Scientist: The target is an anti-sigma factor antagonist from Nitrospinota: MASQGIEIAKANNNGIVSLSLKGYMDMNSSPDVREVLTQHFGGGTKAIIVDLSEVPYIDSSGIATLVEGLQWSHSSEKKFRLVGLTPTVKDIFEIARLLQVFEVFGTLEEATQGV

The starting nanobody, numbered sequentially along its chain, is: QVQLQESGGGLVQAGGSLRLSCAASGSIFSIFMMGWYRQAPGKEREFVAAILPNGRTVYRDSVKGRFTISRDNAKNTVYLQMNSLKPEDTAVYYCAAEQMIEGRAIDYWGQGTQVTVSS

Computed backbone of the complex, before any changes:
């Protein structure tokens, strides 16, 4: 029986990979998100955009996964962008002092500009 | 360092209520996100509720309207009021204190308290 922590929908448009997450990004789901992220730091990917608009909560394991994604993007010279922080997640990022660390956008369209 | 101690678990009939408490010792309770997680036999630990330092709360959908998380910073304590309990709420409940500082996660967990809801 599979754990039902998070739904992950992928789209790839000319090397711009968007990951749309739905659910809680916690210790159960973060490994699944991490695995999907690692699949995209090679090959022809130019940017990875993580859509958090349906993520009502993220804990420290989820935050660590996103930080790791950012670190991989730097080492592979790819863009790593976040979209649609919910009010709770935005507060968590502010408390963790991460709002200035990530490129954060309101919409997917905004996050694809300059890629 | 933060130490967390849960209390208030026990056996209760379906439809009943319990109030869990989590007392924190340590220097800076008020800056932590406080949360409750639970783990049923054979299942992974899952998120139940959290309360941020600014007072914002968030709940797992299955407990919304039945559970209420609150915190008392003067007493370094977080509470989980559990109403309309169902057998599927049976689990060990864990208190957690979480903070992310400059890219490093800081997590503290209590040892857990058993909640058993009989049908």
């Amino acid at each position: 029986m599979a754990s039902q922590g998070i739904e992950i929908a992928k789209a790839n448009n000319n090397g711009i990979v968007s990951l749309s997450l739905k659910g809680y990004m916690d210790m159960n789901s973060s490994p699944d998100v991490r695995e999907v992220l690692t699949q995209h730091f090679g090959g022809g990917t130019k940017a990875i955009i993580v859509d958090l608009s349906e993520v009502p909560y993220i804990d420290s394991s989820g935050i660590a996964t996103l930080v790791e994604g950012l670190q991989w993007s730097h080492s592979s010279e790819k863009k790593f962008r976040l979209v649609g922080l919910t009010p709770t997640v935005k507060d968590i990022f502010e408390i963790a002092r991460l709002l200035q660390v990530f490129e954060v956008f309101g919409t997917l369209e905004e996050a694809t500009q300059g890629v | 360092q933060v130490q967390l101690q849960e209390s208030g678990g026990g056996l209760v009939q379906a439809g009943g209520s319990l109030r869990l408490s989590c007392a924190a010792s340590g220097s800076i309770f008020s800056i932590f996100m406080m949360g409750w997680y639970r783990q049923a036999p054979g299942k992974e630990r899952e998120f139940v509720a959290a309360i941020l330092p600014n007072g914002r709360t968030v709940y797992r959908d299955s407990v919304k309207g039945r559970f209420t998380i609150s915190r008392d910073n003067a007493k370094n304590t977080v509470y989980l009021q559990m109403n309309s309990l169902k057998p599927e709420d049976t689990a060990v409940y864990y208190c957690a204190a979480e903070q992310m500082i400059e890219g490093r996660a800081i997590d503290y967990w209590g040892q857990g308290t058993q909640v058993t809801v009989s049908s």

Colleague: All structures and outcomes here come from computer prediction, not from measurement.

Scientist: What does p.Pro53Ser do in the nanobody's CDR2?

Colleague: Predicted affinity is higher, so this design becomes the template for further replacements. Pro53 rests against target Ile95, which serine only grazes. However, binder Phe32 now meets Ile95, while binder Met33 and Tyr37 engage target Tyr57. Removing the rigid proline may let nearby residues settle better.

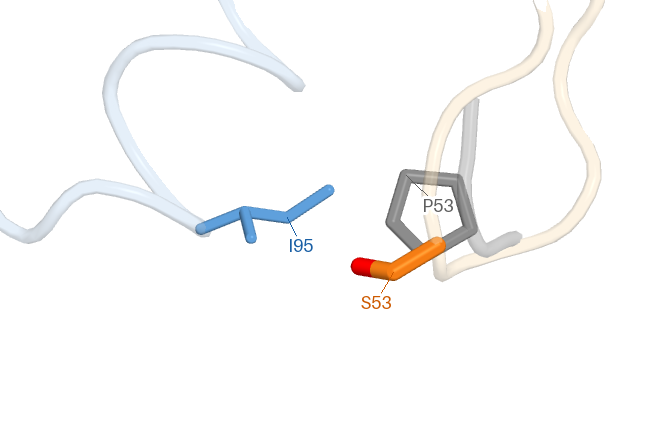
p.Pro53Ser beside target Ile95, with the old side chain gray, the new one orange and the target blue. Only one of the repeated predictions is pictured each time, with dashes for its possible hydrogen bonds; the text counts only contacts that most of the models share.

Scientist: And p.Val58Phe, also in CDR2?

Colleague: It comes out far behind in the prediction. Val58 fits against target Tyr57 and Thr88, whereas the variant has no reliable placement. The aromatic ring may be too large for that space.

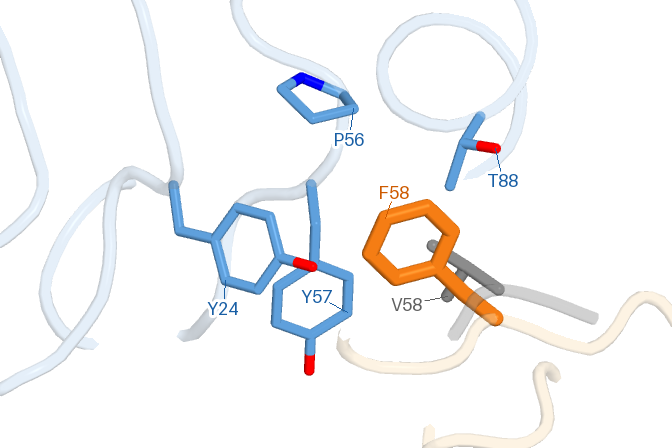
p.Val58Phe with target Tyr24, Pro56, Tyr57 and Thr88.

Scientist: What about p.Arg56Thr in the same loop?

Colleague: That is expected to hurt. Arg56 lies along target Pro87, Thr88 and Asp91, forming a salt bridge with the aspartate. Threonine offers only a hydrogen bond to Asp91, so the lost charge and reach probably matter.

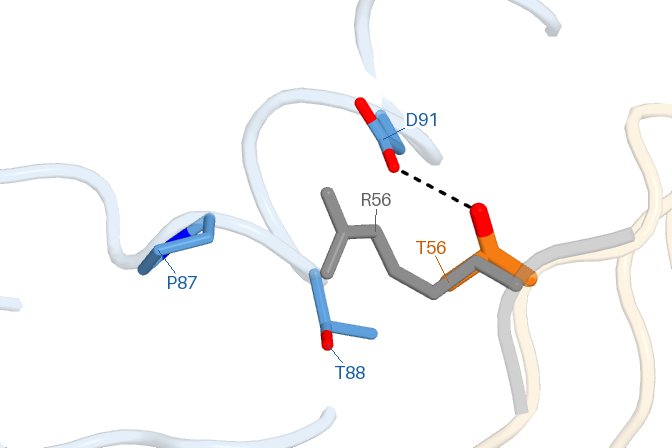
p.Arg56Thr with target Pro87, Thr88 and Asp91.

Scientist: How do p.Leu52His and p.Asn54Ile fare together in CDR2?

Colleague: They underperform badly in silico, with no dependable complex. In the template, Leu52 touches target Asp91, Ile92 and Ile95, and Asn54 hydrogen-bonds to Asp91. Histidine brings polarity to a largely greasy contact, and isoleucine's side chain cannot hydrogen-bond. Either could be responsible.

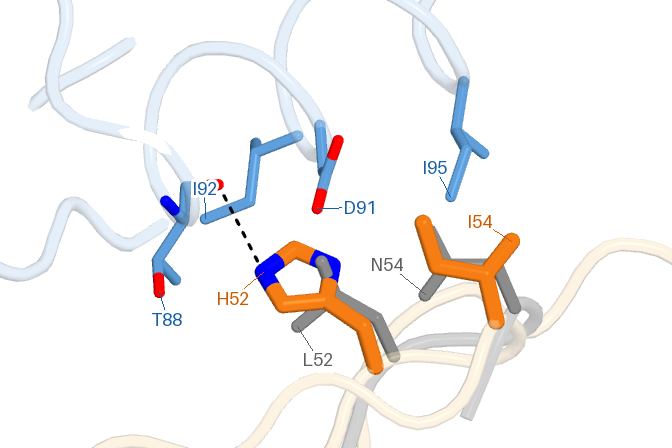
p.Leu52His and p.Asn54Ile with target Thr88, Asp91, Ile92 and Ile95.

Scientist: Suppose CDR2 takes p.Arg56Ser, p.Val58Gln and p.Tyr59Leu?

Colleague: Predicted affinity is lower. Gln58 keeps valine's contacts, reaches target Pro56 and hydrogen-bonds to target Thr88, while binder position 59 skims target Tyr24 either way. Ser56 reduces the salt bridge with target Asp91 to a hydrogen bond, which may outweigh those gains.

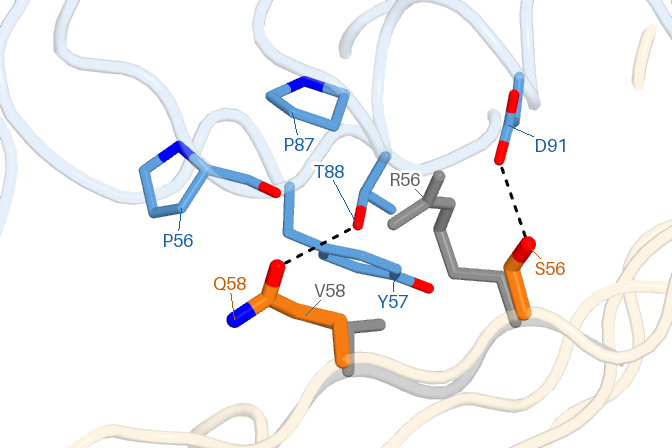
p.Val58Gln and p.Arg56Ser with target Pro56, Tyr57, Thr88 and Asp91.

Scientist: What happens with p.Arg56Gln alone?

Colleague: It is predicted to weaken binding greatly. Glutamine is fairly long but neutral. It hardly reaches target Asp91 and loses arginine's packing against target Pro87 and Thr88. Unlike threonine, it makes no hydrogen bond to Asp91, which may explain the steeper fall.

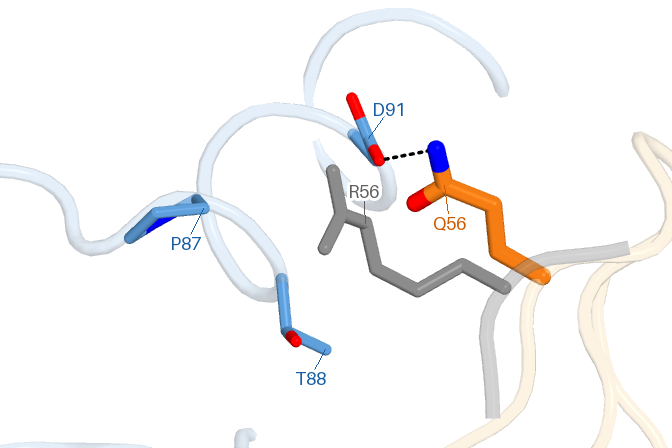
p.Arg56Gln with target Pro87, Thr88 and Asp91.

Scientist: In CDR3, what do p.Met100Trp and p.Ala105Ser do?

Colleague: The design comes out behind in the prediction. Trp100 retains methionine's contact with target Ala96 and adds target Leu98, but Ser105 loosens alanine's contact with target Ser60. The contacts do not settle which replacement is costly.

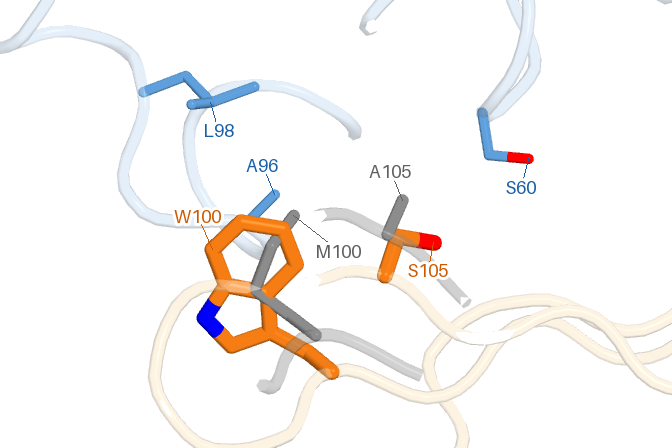
p.Met100Trp and p.Ala105Ser with target Ser60, Ala96 and Leu98.

Scientist: And p.Arg56Tyr with p.Tyr59Met, in CDR2?

Colleague: Predicted affinity is much lower, and no trustworthy arrangement emerges. Binder Tyr59 only brushes target Tyr24, so losing the salt bridge from binder Arg56 to target Asp91 seems the likelier cause.

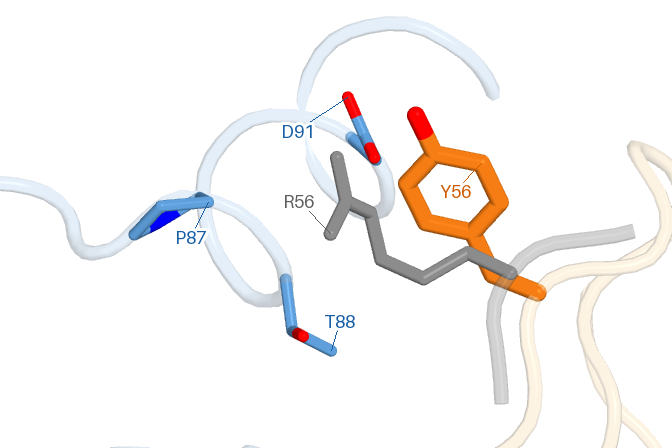
p.Arg56Tyr with target Pro87, Thr88 and Asp91.

Scientist: How about p.Ala50Arg, at the start of CDR2?

Colleague: It is expected to hurt considerably. Ala50 sits against target Tyr57, and arginine keeps that contact and adds a hydrogen bond, so the contacts alone do not explain it. Burying a long, charged side chain where a methyl group fits may be expensive.

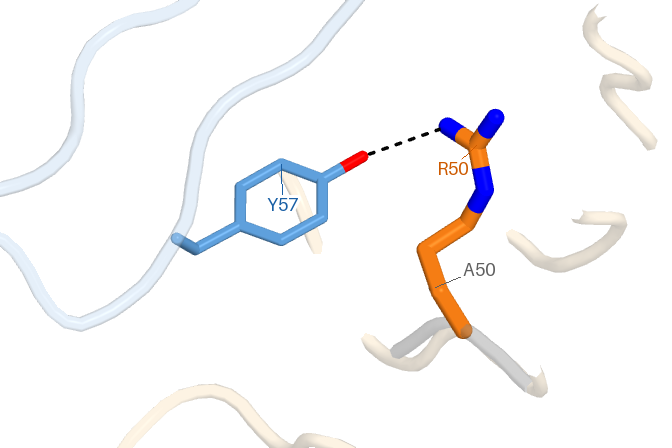
p.Ala50Arg beside target Tyr57.

Scientist: What of p.Asn54Ser with p.Arg56Ile?

Colleague: This design heavily underperforms in silico, and its placement is uncertain. Both original CDR2 residues engage target Asp91, through a hydrogen bond and a salt bridge respectively. Serine could still hydrogen-bond, but isoleucine offers the carboxylate no partner, a plausible source of the loss.

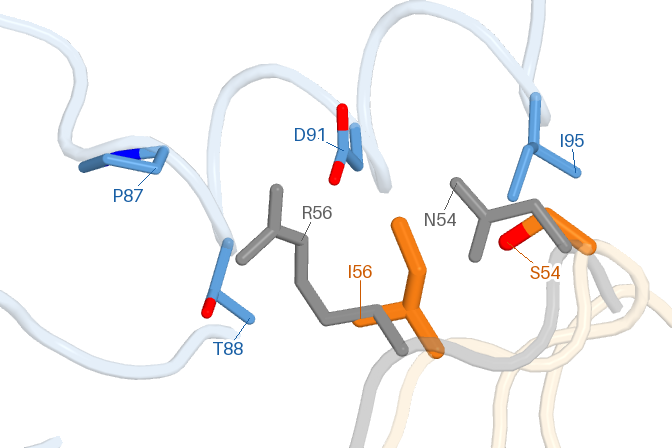
p.Arg56Ile and p.Asn54Ser with target Pro87, Thr88, Asp91 and Ile95.

Scientist: What if p.Leu52Trp and p.Ser53Arg in CDR2 accompany p.Asp107Asn in CDR3?

Colleague: Together they are predicted to weaken binding sharply, leaving no credible complex to inspect. In the template, Leu52 nestles against target Ile92 and Ile95, Ser53 grazes Ile95, and Asp107 hydrogen-bonds to target Ser60. Tryptophan might crowd the target helix, but the three effects cannot be separated.

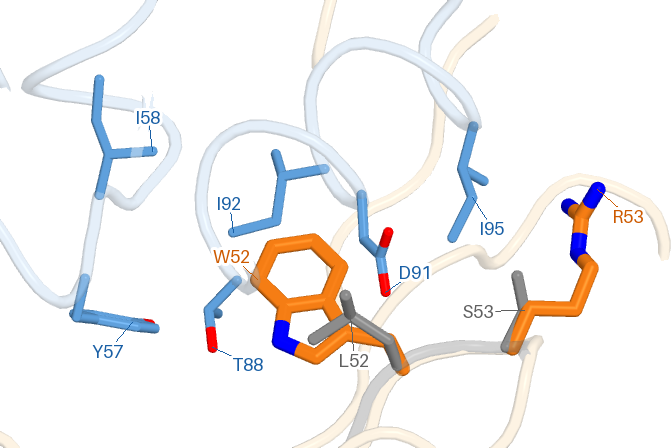
p.Leu52Trp and p.Ser53Arg, overlaid on the template's pose, with target residues including Asp91, Ile92 and Ile95.

Scientist: And p.Met33Glu in CDR1 with p.Asn54Gln in CDR2?

Colleague: They fall far behind in the prediction. Met33 touches target Tyr57 and Ile92; glutamate hydrogen-bonds to Tyr57 but leaves Ile92. Gln54 preserves the hydrogen bond to target Asp91 but loses target Ile95. Reduced hydrophobic contact, or extra negative charge near the target's aspartates, could account for it.

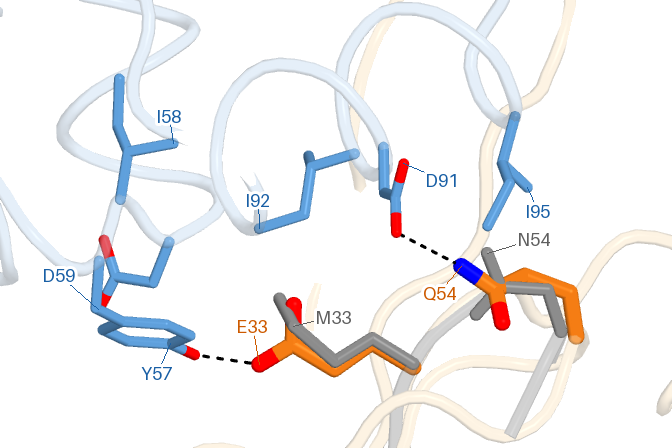
p.Met33Glu and p.Asn54Gln with target Tyr57, Asp59, Asp91, Ile92 and Ile95.

Scientist: What do p.Ser53Gly in CDR2 and p.Ala105Ser in CDR3 give?

Colleague: Lower predicted affinity. Gly53 still skims target Ile95 and Ser105 still meets target Ser60, although framework Glu44 loses target Asn28. Such similar contacts offer little explanation.

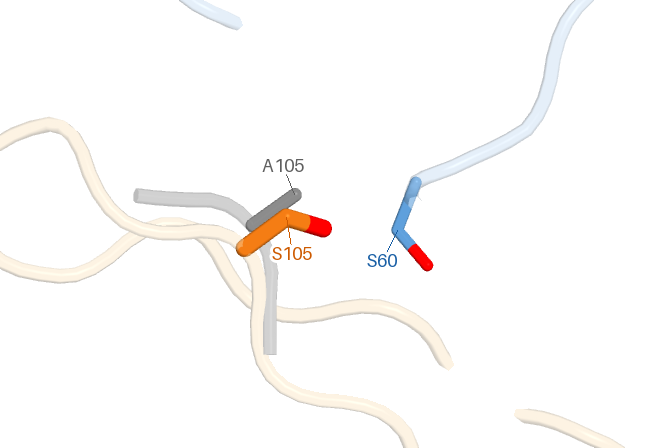
p.Ala105Ser beside target Ser60.

Scientist: How does p.Met33Ala in CDR1 do alongside p.Ser53Lys and p.Asn54Ser in CDR2?

Colleague: The combination outperforms the template in silico and takes its place. Ala33 gives up most of methionine's packing, Lys53 now lies against target Ile95, and Ser54 leaves Ile95 but still hydrogen-bonds to target Asp91. Elsewhere, binder Ile106 gains a backbone hydrogen bond to target Ser60, and binder Asp107 comes near the like-charged target Asp59. The interface seems to resettle, and no single replacement can be credited.

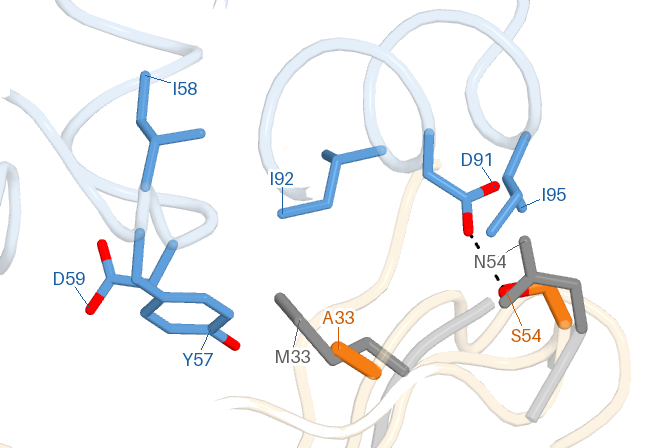
p.Met33Ala and p.Asn54Ser with target residues including Tyr57, Asp91, Ile92 and Ile95.

Scientist: On that template, what about p.Phe32Ile in CDR1 with p.Arg56Thr?

Colleague: Predicted affinity is far lower. Phe32 spans target Ile63, Ile92 and Ile95, while isoleucine reaches only Ile95. Thr56 again trades the salt bridge with target Asp91 for a hydrogen bond. Both losses probably contribute.

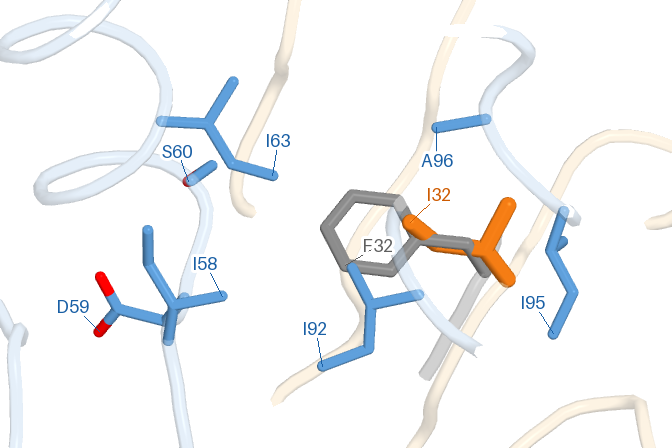
p.Phe32Ile with target residues including Ile63, Ile92 and Ile95.

Scientist: And p.Phe32Ser, p.Leu52Met and p.Asp107Tyr, one in each CDR?

Colleague: These are expected to hurt severely, and the nanobody finds no convincing position. Serine removes the ring covering the target's isoleucines, methionine reshapes the contact with target Asp91 and Ile92, and tyrosine adds bulk where Asp107 hydrogen-bonds to target Ser60 and Ser61. Any of these could matter.

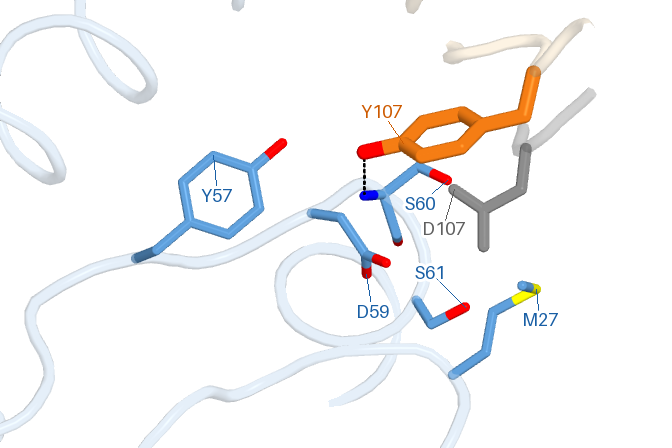
p.Asp107Tyr with target Met27, Tyr57, Asp59, Ser60 and Ser61.

Scientist: What comes of p.Ser54Asn in CDR2 with p.Asp107Asn in CDR3?

Colleague: The pair is predicted to strengthen binding and is kept. Asn54 retains the hydrogen bond to target Asp91 and regains target Ile95. Asn107 gives up aspartate's hydrogen bonds to target Ser60, but still touches it and bonds to target Ser61, without a negative charge beside target Asp59. Better packing and less repulsion are both plausible, though neither is isolated.

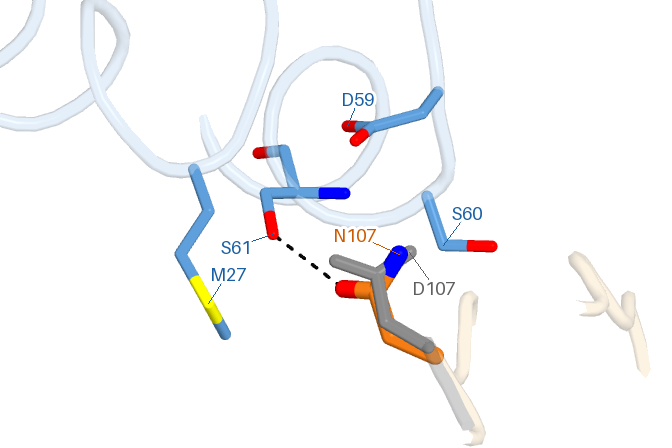
p.Asp107Asn with target Met27, Asp59, Ser60 and Ser61.

Scientist: Which design ranks best overall?

Colleague: That one, which comes out far ahead of the start in the prediction. Its net replacements are p.Met33Ala, p.Pro53Lys and p.Asp107Asn: QVQLQESGGGLVQAGGSLRLSCAASGSIFSIFAMGWYRQAPGKEREFVAAILKNGRTVYRDSVKGRFTISRDNAKNTVYLQMNSLKPEDTAVYYCAAEQMIEGRAINYWGQGTQVTVSS

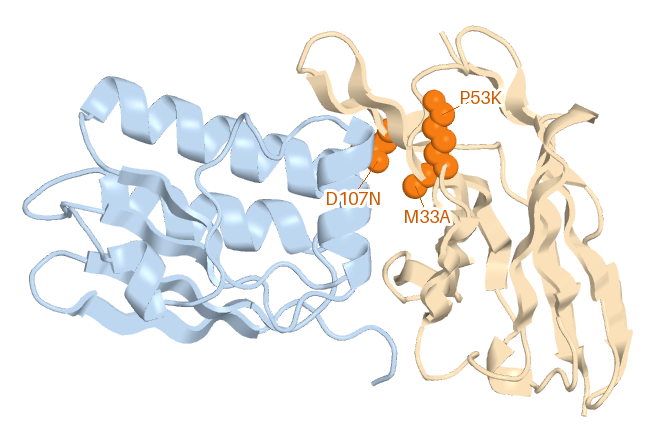
The whole final complex, with the target pale blue, the nanobody pale orange and side chains that differ from the start as orange spheres.

Scientist: So what does this target want from a binder?

Colleague: Most clearly, the predictions favor a long, positive arginine at binder position 56 facing target Asp91, with a hydrogen-bonding residue such as Asn54 alongside. They also favor hydrophobic cover for the target's isoleucines from aromatic Phe32 and aliphatic Leu52, though those two change only in combinations. Against target Tyr57 they prefer compact Ala50 and Val58.

Around target Ser60 and Ser61, the favored design uses small Ala105, neutral Asn107 and hydrogen bonds from Glu98 and the CDR3 backbone. Its Ala33 and Lys53 are supported only as part of a group. Framework Tyr37, Phe47 and Trp109 also meet the target, but are never varied.

The predictions argue against replacing binder Arg56 or putting bulky side chains at binder positions 50 and 58. More tentatively, they disfavor shrinking Phe32, serine at 105, and acidic residues at 33 or 107.